# Changes to a minibinder against a TetR family regulator

The target is a TetR family transcriptional regulator from Pseudomonadota.

Target sequence: MVKNRTRKEETRRNMLDAASRGFRENGFAGVGVDGIAKAANATSGAFYAHFGSKDGAFRAALDLGLDEVIDGVPRFQRDYGDGWTDAFIEYYLGRAHRDDLACGCAMTSLSPEMTRADAQTRALYDRKMQTIATLIAKGLPQFGTQQQRAKAWAFLGILIGGLTMARALSDDSAIDDVSVAIKAAAAGLLKA

Starting binder sequence: MKRLSYFERYYLIELEKAVEAGDEKAVERYRGFAIKALKEVGYDASEIEDPEEFIEYYAKKLAE

Here is the predicted structure of the unmutated complex.
């Protein structure tokens, strides 16, 4: 391996990490190429060489972020067994996740951007979210196969909506009320 | 090369709780999960036996 290849790969990863944080915190429109490159100690030219465009960087960040969920769901299923949905609910709607917009789950942070994303990015989102729904459904043996898929989508919607609202509210009492209510709704959804 | 994602941060939270509670069984359980997660991204932490030292190492890797 040549030293030049290793530094190029490191630079791409640093820019992807900066883009991922930026898109989560500020949305697609709120992030500039120059800002991403600067955050990674790189030039805008290097950015375009690696990603082609701002849309290309967004797709890479989306791909990385949704792959984290694709890896995470089976990990929770393996580690917690029959209790995996309760563990996932507590993780997803916990204070640590709520407070970490920059590095939190791409599902909540990036899903709202899809209505203005290009066709290639929306196609990627469709494929990855359907994969995630399938992985969740496989962990719901208490339901029939068709019901598993419907339950998986509803579960995702409840979690994404709950986290979105909990992050948007500023009154601690309201945040607690939403968190309690949404956790209960998510758990109740998955009880036969 | 993958980095530790936010999903692996849950192991840190559970490790901290287990150490504070003196729950040695939970410490070994979540240390084991965290060791496996670190190996997937290229780090070997199996030789860090002290729970508080392990937590500091893992927290540092989560922040990278």
């Amino acid at each position: 391996m040549v030293k030049n290849r290793t530094r190029k790969e490191e630079t791409r990863r640093n820019m992807l990490d900066a883009a991922s944080r930026g898109f989560r915190e500020n949305g697609f429109a709120g992030v500039g190429v120059d800002g991403i490159a600067k955050a990674a100690n790189a030039t805008s030219g290097a950015f375009y060489a690696h990603f082609g465009s701002k849309d290309g960087a967004f797709r890479a960040a989306l791909d990385l972020g949704l792959d984290e969920v694709i890896d995470g769901v089976p990990r929770f299923q393996r580690d917690y067994g029959d209790g995996w949905t309760d563990a996932f609910i507590e993780y997803y709607l916990g204070r640590a996740h709520r407070d970490d917009l920059a590095c939190g789950c791409a599902m909540t942070s990036l899903s709202p951007e899809m209505t203005r994303a290009d066709a290639q990015t929306r196609a990627l989102y469709d494929r990855k979210m359907q994969t995630i729904a399938t992985l969740i459904a496989k962990g719901l043996p208490q339901f029939g196969t068709q019901q598993q898929r419907a339950k998986a989508w509803a579960f995702l919607g409840i979690l994404i909506g709950g986290l979105t609202m909990a992050r948007a509210l500023s009154d601690d009492s309201a945040i607690d009320d939403v968190s309690v209510a949404i956790k209960a709704a998510a758990a109740g959804l998955l009880k036969a | 090369m993958k980095r530790l994602s936010y999903f692996e941060r849950y192991y840190l939270i559970e490790l901290e709780k287990a150490v504070e509670a003196g729950d040695e069984k939970a410490v070994e359980r979540y240390r084991g999960f965290a060791i496996k997660a670190l190996k997937e991204v290229g780090y070997d932490a199996s030789e860090i036996e002290d729970p508080e030292e392990f937590i500091e190492y893992y927290a540092k890797k989560l922040a990278e």

All structures and binding outcomes here are computed estimates, and none has been measured.

## Trial 1: F7K and E40D

F7K with E40D is a probable impairment of predicted binding. In the parent, the best design so far, Phe7 in helix 1 lies against target Glu68, Val69, Gly72, Phe76, Phe88 and Tyr91, while Glu40 in helix 2 forms a salt bridge with target Arg75. The variant cannot be placed reliably. Putting a charge into that largely nonpolar pocket is the likelier cost, though the shorter acid may contribute.

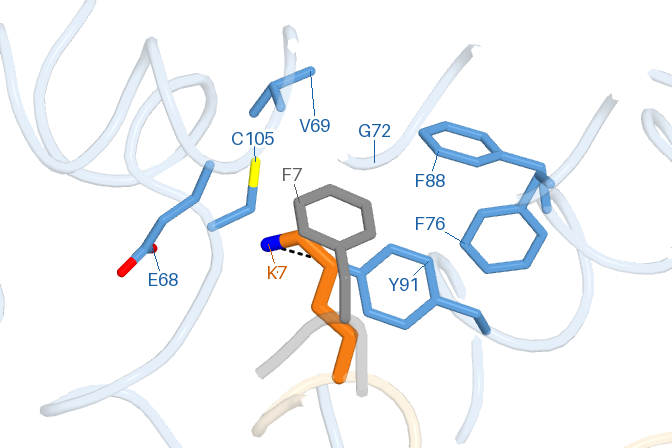
F7K near target Phe76, Phe88 and Tyr91, with the old side chain gray, the new one orange and target residues blue. These views use one predicted model apiece and draw its polar contacts as dashes; the description keeps to bonds found in a majority of the models.

## Trial 2: F7K and Y30L

With F7K and Y30L, the binder is predicted to bind less readily. Its position on the target becomes uncertain. Lys7 again replaces the pocket-filling ring, and Leu30 removes a helix 2 ring that rested on target Tyr80. Two setbacks sharing F7K cast suspicion on the lysine without isolating it.

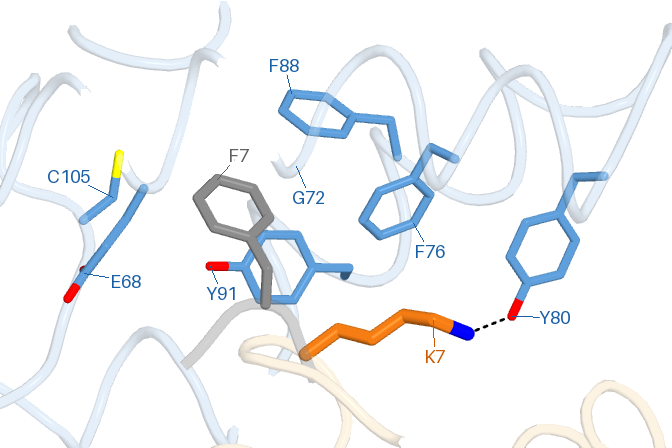
F7K with target Gly72, Phe76, Tyr80 and Tyr91.

## Trial 3: F7R and Y11L

Applied to the parent, F7R with Y11L disfavors binding in the model. No dependable arrangement emerges. Arginine brings another charge to the pocket, and leucine cannot make the hydrogen bond that binder Tyr11 offers target Asp79 while lying along target Arg75.

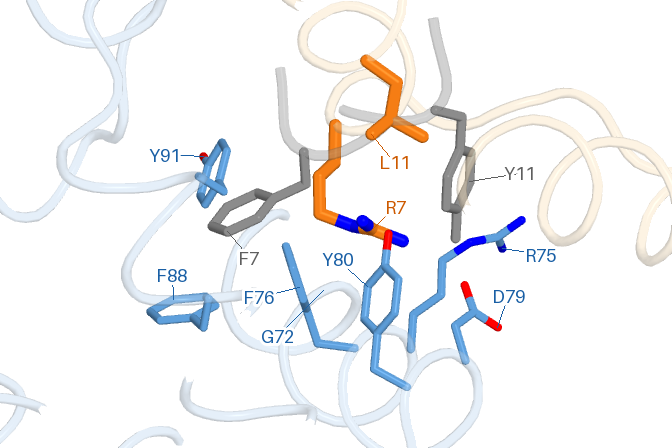
F7R and Y11L with target Arg75, Phe76, Asp79 and Tyr91.

## Trial 4: E8R, Y10K and Y30M

According to the prediction, E8R, Y10K and Y30M make the binder worse at holding the target. In the parent, Glu8 pairs with target Arg75, Tyr10 nestles among target Phe76, Tyr80 and Tyr91, and Tyr30 also meets Tyr80. The variant has no trustworthy placement, so the charge reversal cannot be weighed against the loss of the rings.

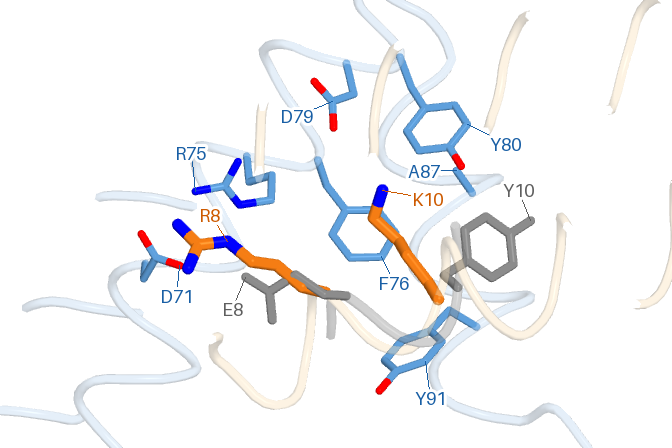
Y10K and E8R with target Arg75, Phe76, Tyr80 and Tyr91.

## Trial 5: K2E, Y30R and K36L

Predicted binding strength for the K2E, Y30R and K36L variant seems lower than for the parent. The model cannot settle on a complex. The changes remove like-charge pairings of binder Lys2 and Lys36 with target Arg75 and Arg78, respectively. However, Glu2 would face Lys2's salt-bridge partner, target Asp71, and the ring at binder position 30 is gone. These costs may outweigh any relief.

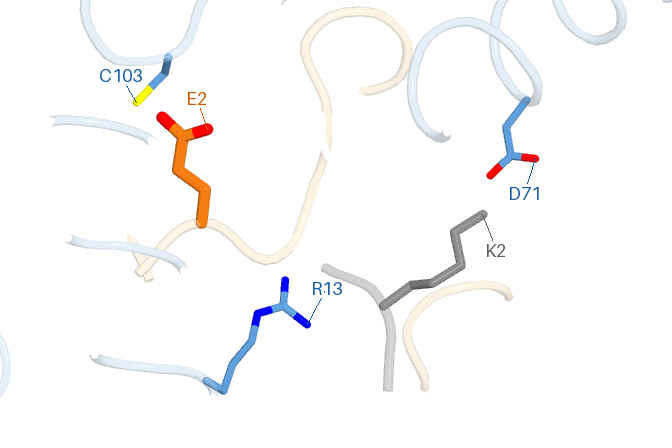
K2E laid onto the parent's pose, with target Arg13, Asp71 and Cys103.

## Trial 6: Y10F and Y11F

Carrying Y10F and Y11F, the modelled complex appears less stable than the parent. Both binder rings remain and only their hydroxyls go, yet the binding geometry becomes unclear. Tyr10 shows no hydrogen bond to the target in the parent, so losing Tyr11's bond to target Asp79 is the more plausible explanation.

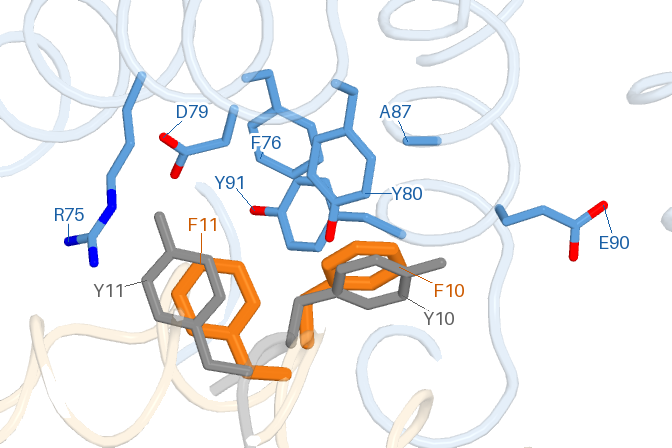
Y10F and Y11F with target Arg75, Phe76, Asp79 and Tyr91.

## Trial 7: E8K and R29K

E8K with R29K is a probable large improvement in predicted binding. Position 8 trades its salt bridge with target Arg75 for a light touch on target Glu68. Position 29, in helix 2, gives up a hydrogen bond to the target's Asp79 backbone and just grazes Tyr80.

The gain seems to come from a shift of the whole binder. Its Ser5 now hydrogen-bonds to target Glu68, and its Tyr6 to the backbones of target Tyr91 and Cys103. Binder Lys2 loses its salt bridge to target Asp71, but Lys2 and Arg3 also escape nearby positive charges. Neither change can be credited alone, and both carry forward in the new parent.

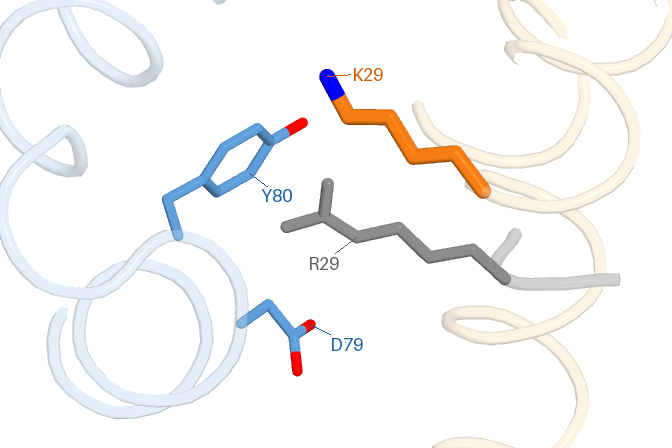
R29K with target Asp79 and Tyr80.

## Trial 8: K2R and S5N

With K2R and S5N, the binder is expected to bind far less readily. Both sit in its N-terminal loop. Lys2 had no stable partner, whereas Arg2 presses against the like charge of target Arg13. Asn5 still touches target Glu68 but lacks serine's hydrogen bond. The binder shifts and Tyr6 loses its backbone bond to target Cys103, suggesting that this loop helps seat helix 1.

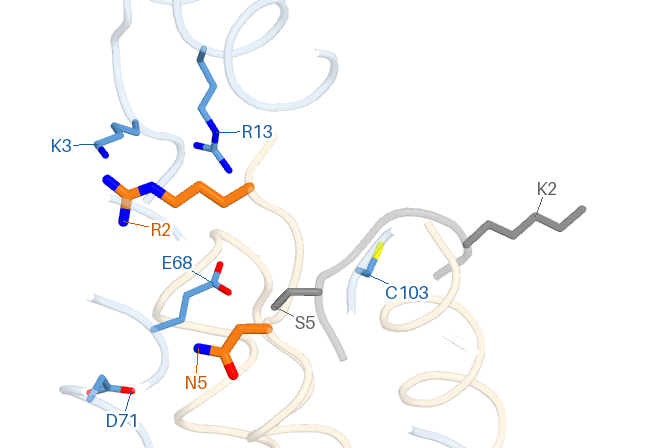
S5N and K2R with target Arg13, Glu68 and Asp71.

## Trial 9: Y10V and Y11W

Y10V with Y11W strongly disfavors predicted binding. No reliable complex is found. Valine is probably too short to replace binder Tyr10 against target Phe76 and Tyr91. Tryptophan is bulkier than binder Tyr11 and lacks the hydroxyl suited to target Asp79.

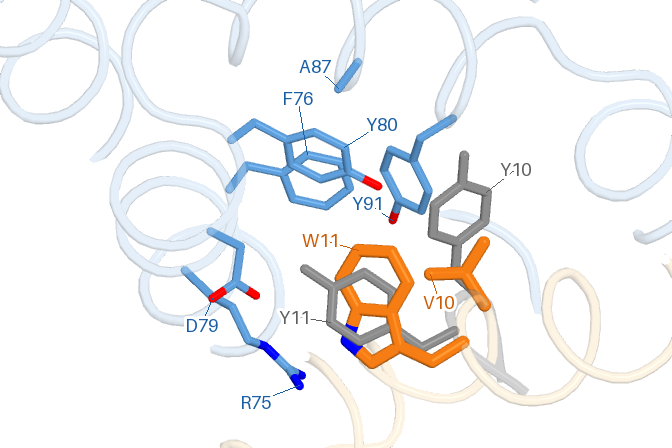
Y11W and Y10V laid onto the parent's pose, with target Arg75, Phe76, Asp79 and Tyr91.

## Trial 10: K29R, E40D and F54L

According to the prediction, K29R, E40D and F54L make the binder better at holding the target. The restored Arg29 lies more fully against target Tyr80, which binder Tyr30 now also contacts. Asp40 keeps the salt bridge to target Arg78 that Glu40 makes in the parent, and position 54 in helix 3 stays off the interface. Closer contact around Tyr80 may explain the gain, despite binder Lys36 approaching target Arg78. All three changes join the parent, so E40D is tolerated here and R29K is not needed to keep the earlier gain.

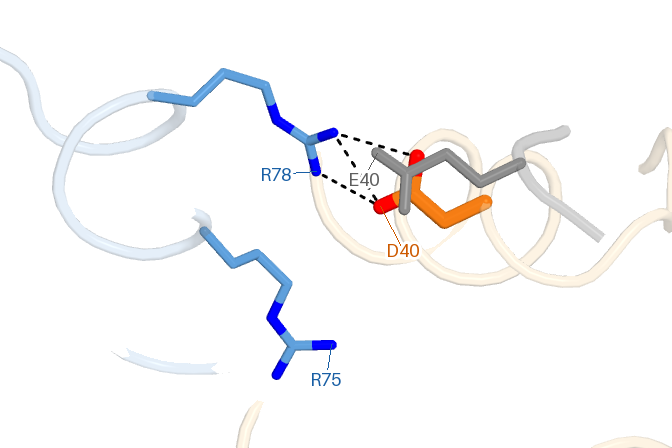
E40D with target Arg75 and Arg78.

## Trial 11: Y11L and D40Y

Computed binding strength for the Y11L and D40Y variant seems much lower than for the parent. Its placement is unresolved. Leucine removes the ring lying against target Arg75 and Tyr80, along with the hydrogen bond to Asp79. Tyrosine at binder position 40 cannot form a salt bridge with target Arg78. Either loss could matter.

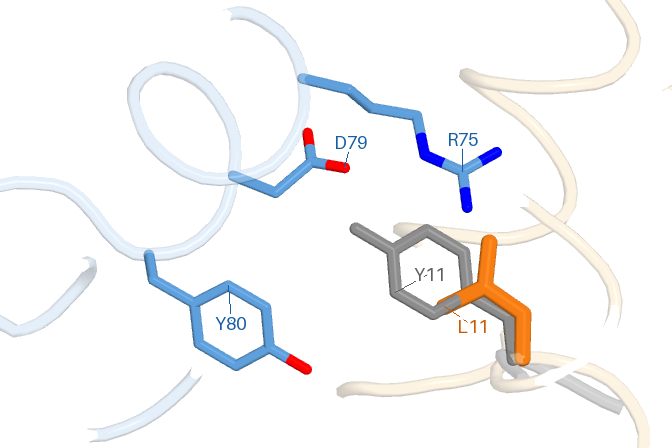
Y11L laid onto the parent's pose, with target Arg75, Asp79 and Tyr80.

## Trial 12: F7Y, I13V and E64F

Carrying F7Y, I13V and E64F, the predicted complex appears much less stable than the parent. Binder Tyr7 gains a hydrogen bond to target Arg75 but loses phenylalanine's contact with target Tyr91. Binder position 13 skims target Ala96 as before. At the C-terminus, Phe64 loses a backbone hydrogen bond to target Arg5 and only brushes Arg13. The added hydroxyl may draw ring 7 away from its nonpolar seat, though the other changes could contribute.

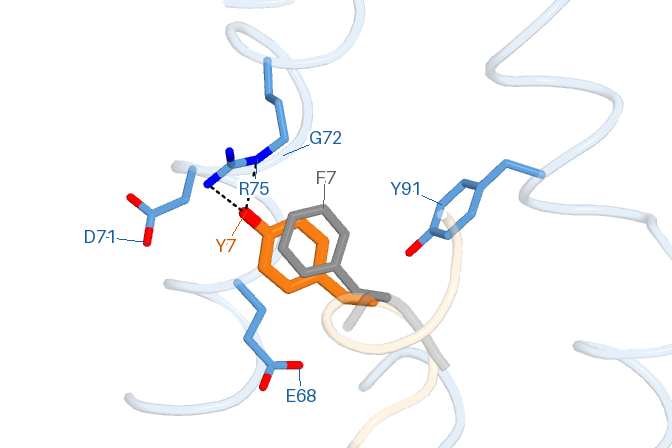
F7Y with target Glu68, Gly72, Arg75 and Tyr91.

## Trial 13: V41I and E56K

V41I with E56K is a probable improvement in computed binding. Neither binder position, in helices 2 and 3 respectively, has a lasting target contact before or after. Binder Tyr11 gains contact with target Asp79 beyond its hydrogen bond, while binder Glu64 loses its bond to target Arg5, which therefore looks dispensable. The contacts do not really explain the gain. Both changes carry forward.

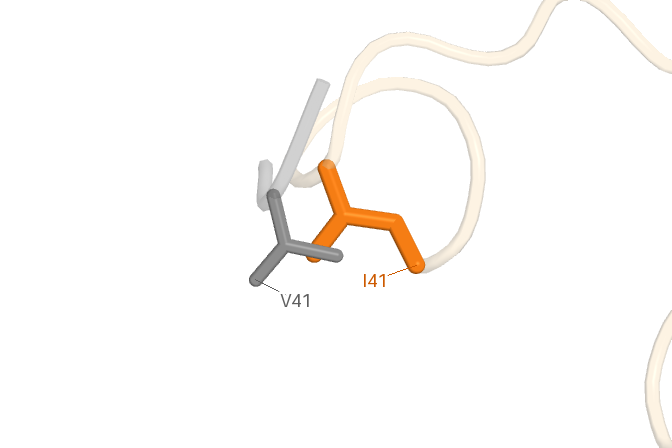
V41I, with no target residue close enough to be drawn.

## Trial 14: F7N, R9A and R29Y

With F7N, R9A and R29Y, the binder is predicted to bind much less readily. The model finds no convincing fit. Small, polar Asn7 replaces the ring against target Gly72 and Tyr91, and Ala9 cannot keep Arg9's salt bridge to target Asp100. Binder Arg29 only grazes target Tyr80 in this parent, so the helix 1 changes are the stronger suspects.

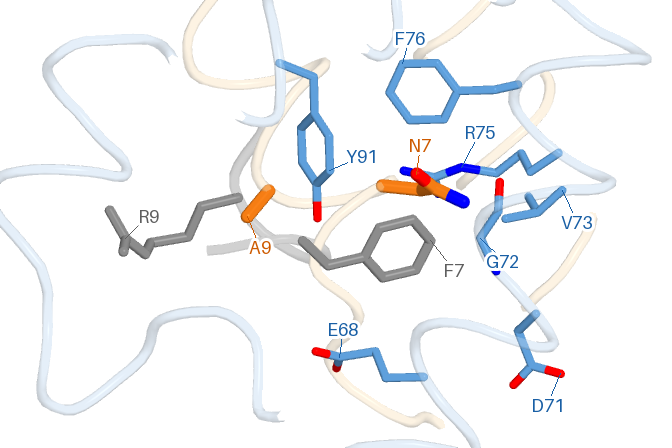
F7N and R9A laid onto the parent's pose, with target Glu68, Gly72, Arg75 and Tyr91.

## Trial 15: F7L and A37G

Applied to the parent, F7L with A37G disfavors modelled binding. Binder Leu7 keeps target Tyr91 but loses Glu68, Gly72 and Arg75, and binder Tyr6 loses its hydrogen bond to the Tyr91 backbone. Gly37 gives up alanine's faint contact with target Arg75 and may loosen helix 2. Leucine is nonpolar but apparently too small to span the site.

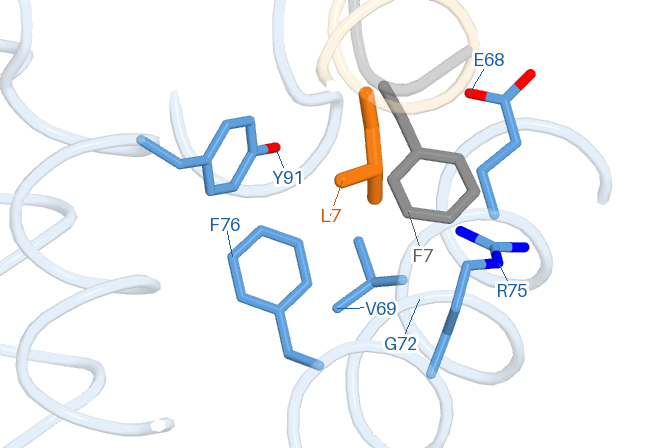
F7L with target Glu68, Gly72, Arg75 and Tyr91.

## Trial 16: F7D and F33P

According to the prediction, F7D and F33P make the binder far worse at holding the target. The variant cannot be positioned with confidence. Asp7 would put a short acid near target Glu68 in place of a ring. Pro33 removes the ring resting on target Asp79 and Tyr80 and is likely to distort helix 2.

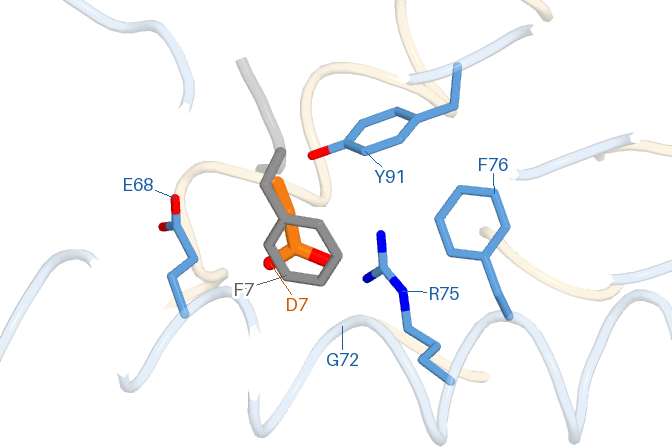
F7D laid onto the parent's pose, with target Glu68, Gly72, Phe76 and Tyr91.

## Trial 17: F7D and Y11E

Predicted binding strength for the F7D and Y11E variant seems far lower than for the parent. Again no credible placement appears. Acids replace both binder rings, and would face target Glu68 and Asp79. Lost contact area and charge repulsion probably combine.

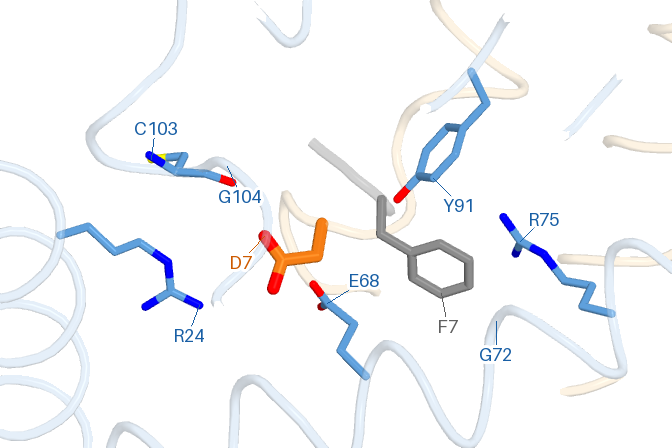
F7D laid onto the parent's pose, with target Glu68, Gly72, Arg75 and Tyr91.

## Trial 18: Y6F and F7W

Carrying Y6F and F7W, the computed complex appears far less stable than the parent. Binder Phe6 keeps the backbone bond to target Cys103 and gains Tyr92, Gly104 and Cys105, but has no hydroxyl for the Tyr91 backbone. Binder Trp7 reaches target Val69, Phe76, Phe88 and Cys105 while leaving Arg75 and Tyr91. The binder shifts, and its Tyr10 takes over Tyr11's hydrogen bond to target Asp79. The new contacts seem not to repay this displacement.

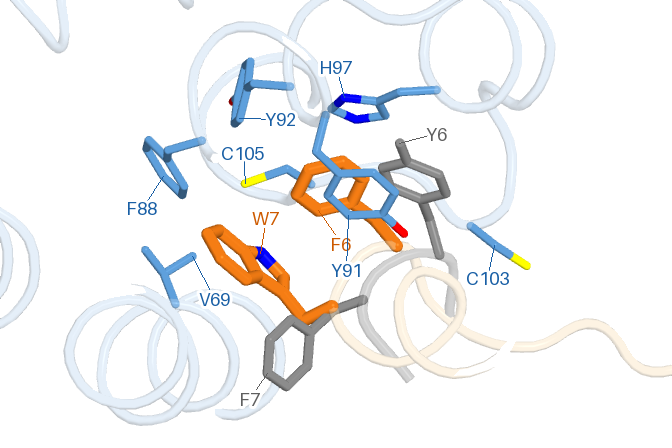
F7W and Y6F with target Val69, Phe88, Tyr91, His97 and Cys103.

## The final design

The best design overall comes from trial 13 and is predicted to bind far better than the start, with a confidently modelled interface. It carries E8K, E40D, V41I, F54L and E56K, with position 29 back at arginine.

Final binder sequence: MKRLSYFKRYYLIELEKAVEAGDEKAVERYRGFAIKALKDIGYDASEIEDPEELIKYYAKKLAE

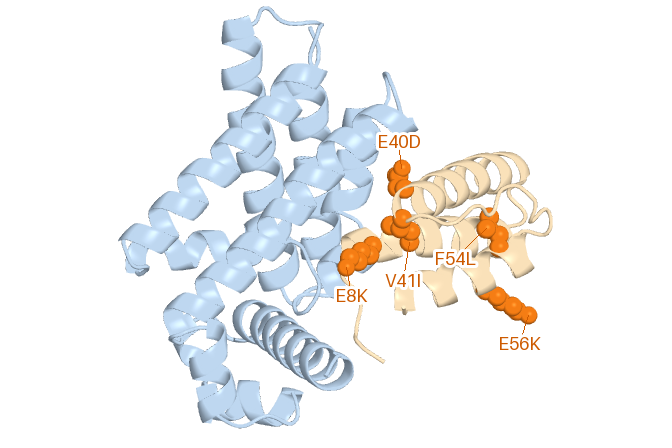
The whole final complex, with the target pale blue, the binder pale orange and side chains that differ from the start as orange spheres.

## What this target wants

The predictions favor an aromatic face on binder helix 1. Tyr6 lies against target Tyr91, Ala96 and His97 and hydrogen-bonds to the backbones of Tyr91 and Cys103. Phe7 spans target Glu68, Gly72, Arg75 and Tyr91. Tyr10 meets target Phe76 and Tyr91, and Tyr11 pairs ring contact with a hydrogen bond to target Asp79. On helix 2, the rings of Tyr30 and Phe33 cover target Tyr80.

Around this core, the favored design has a small hydrogen-bonding Ser5 for target Glu68, a positive Arg9 for target Asp100 and an acid at position 40 for target Arg78. Binder Lys8 accompanies the large predicted gain even though it costs a salt bridge.

The predictions argue against charged, polar, smaller or larger replacements for binder Phe7, against replacing Tyr10 or Tyr11, and against bringing a positive side chain up to target Arg13. Because changes always came in groups, these preferences are inferences, best supported at positions 7 and 11, where varied replacements all accompany weaker predicted binding.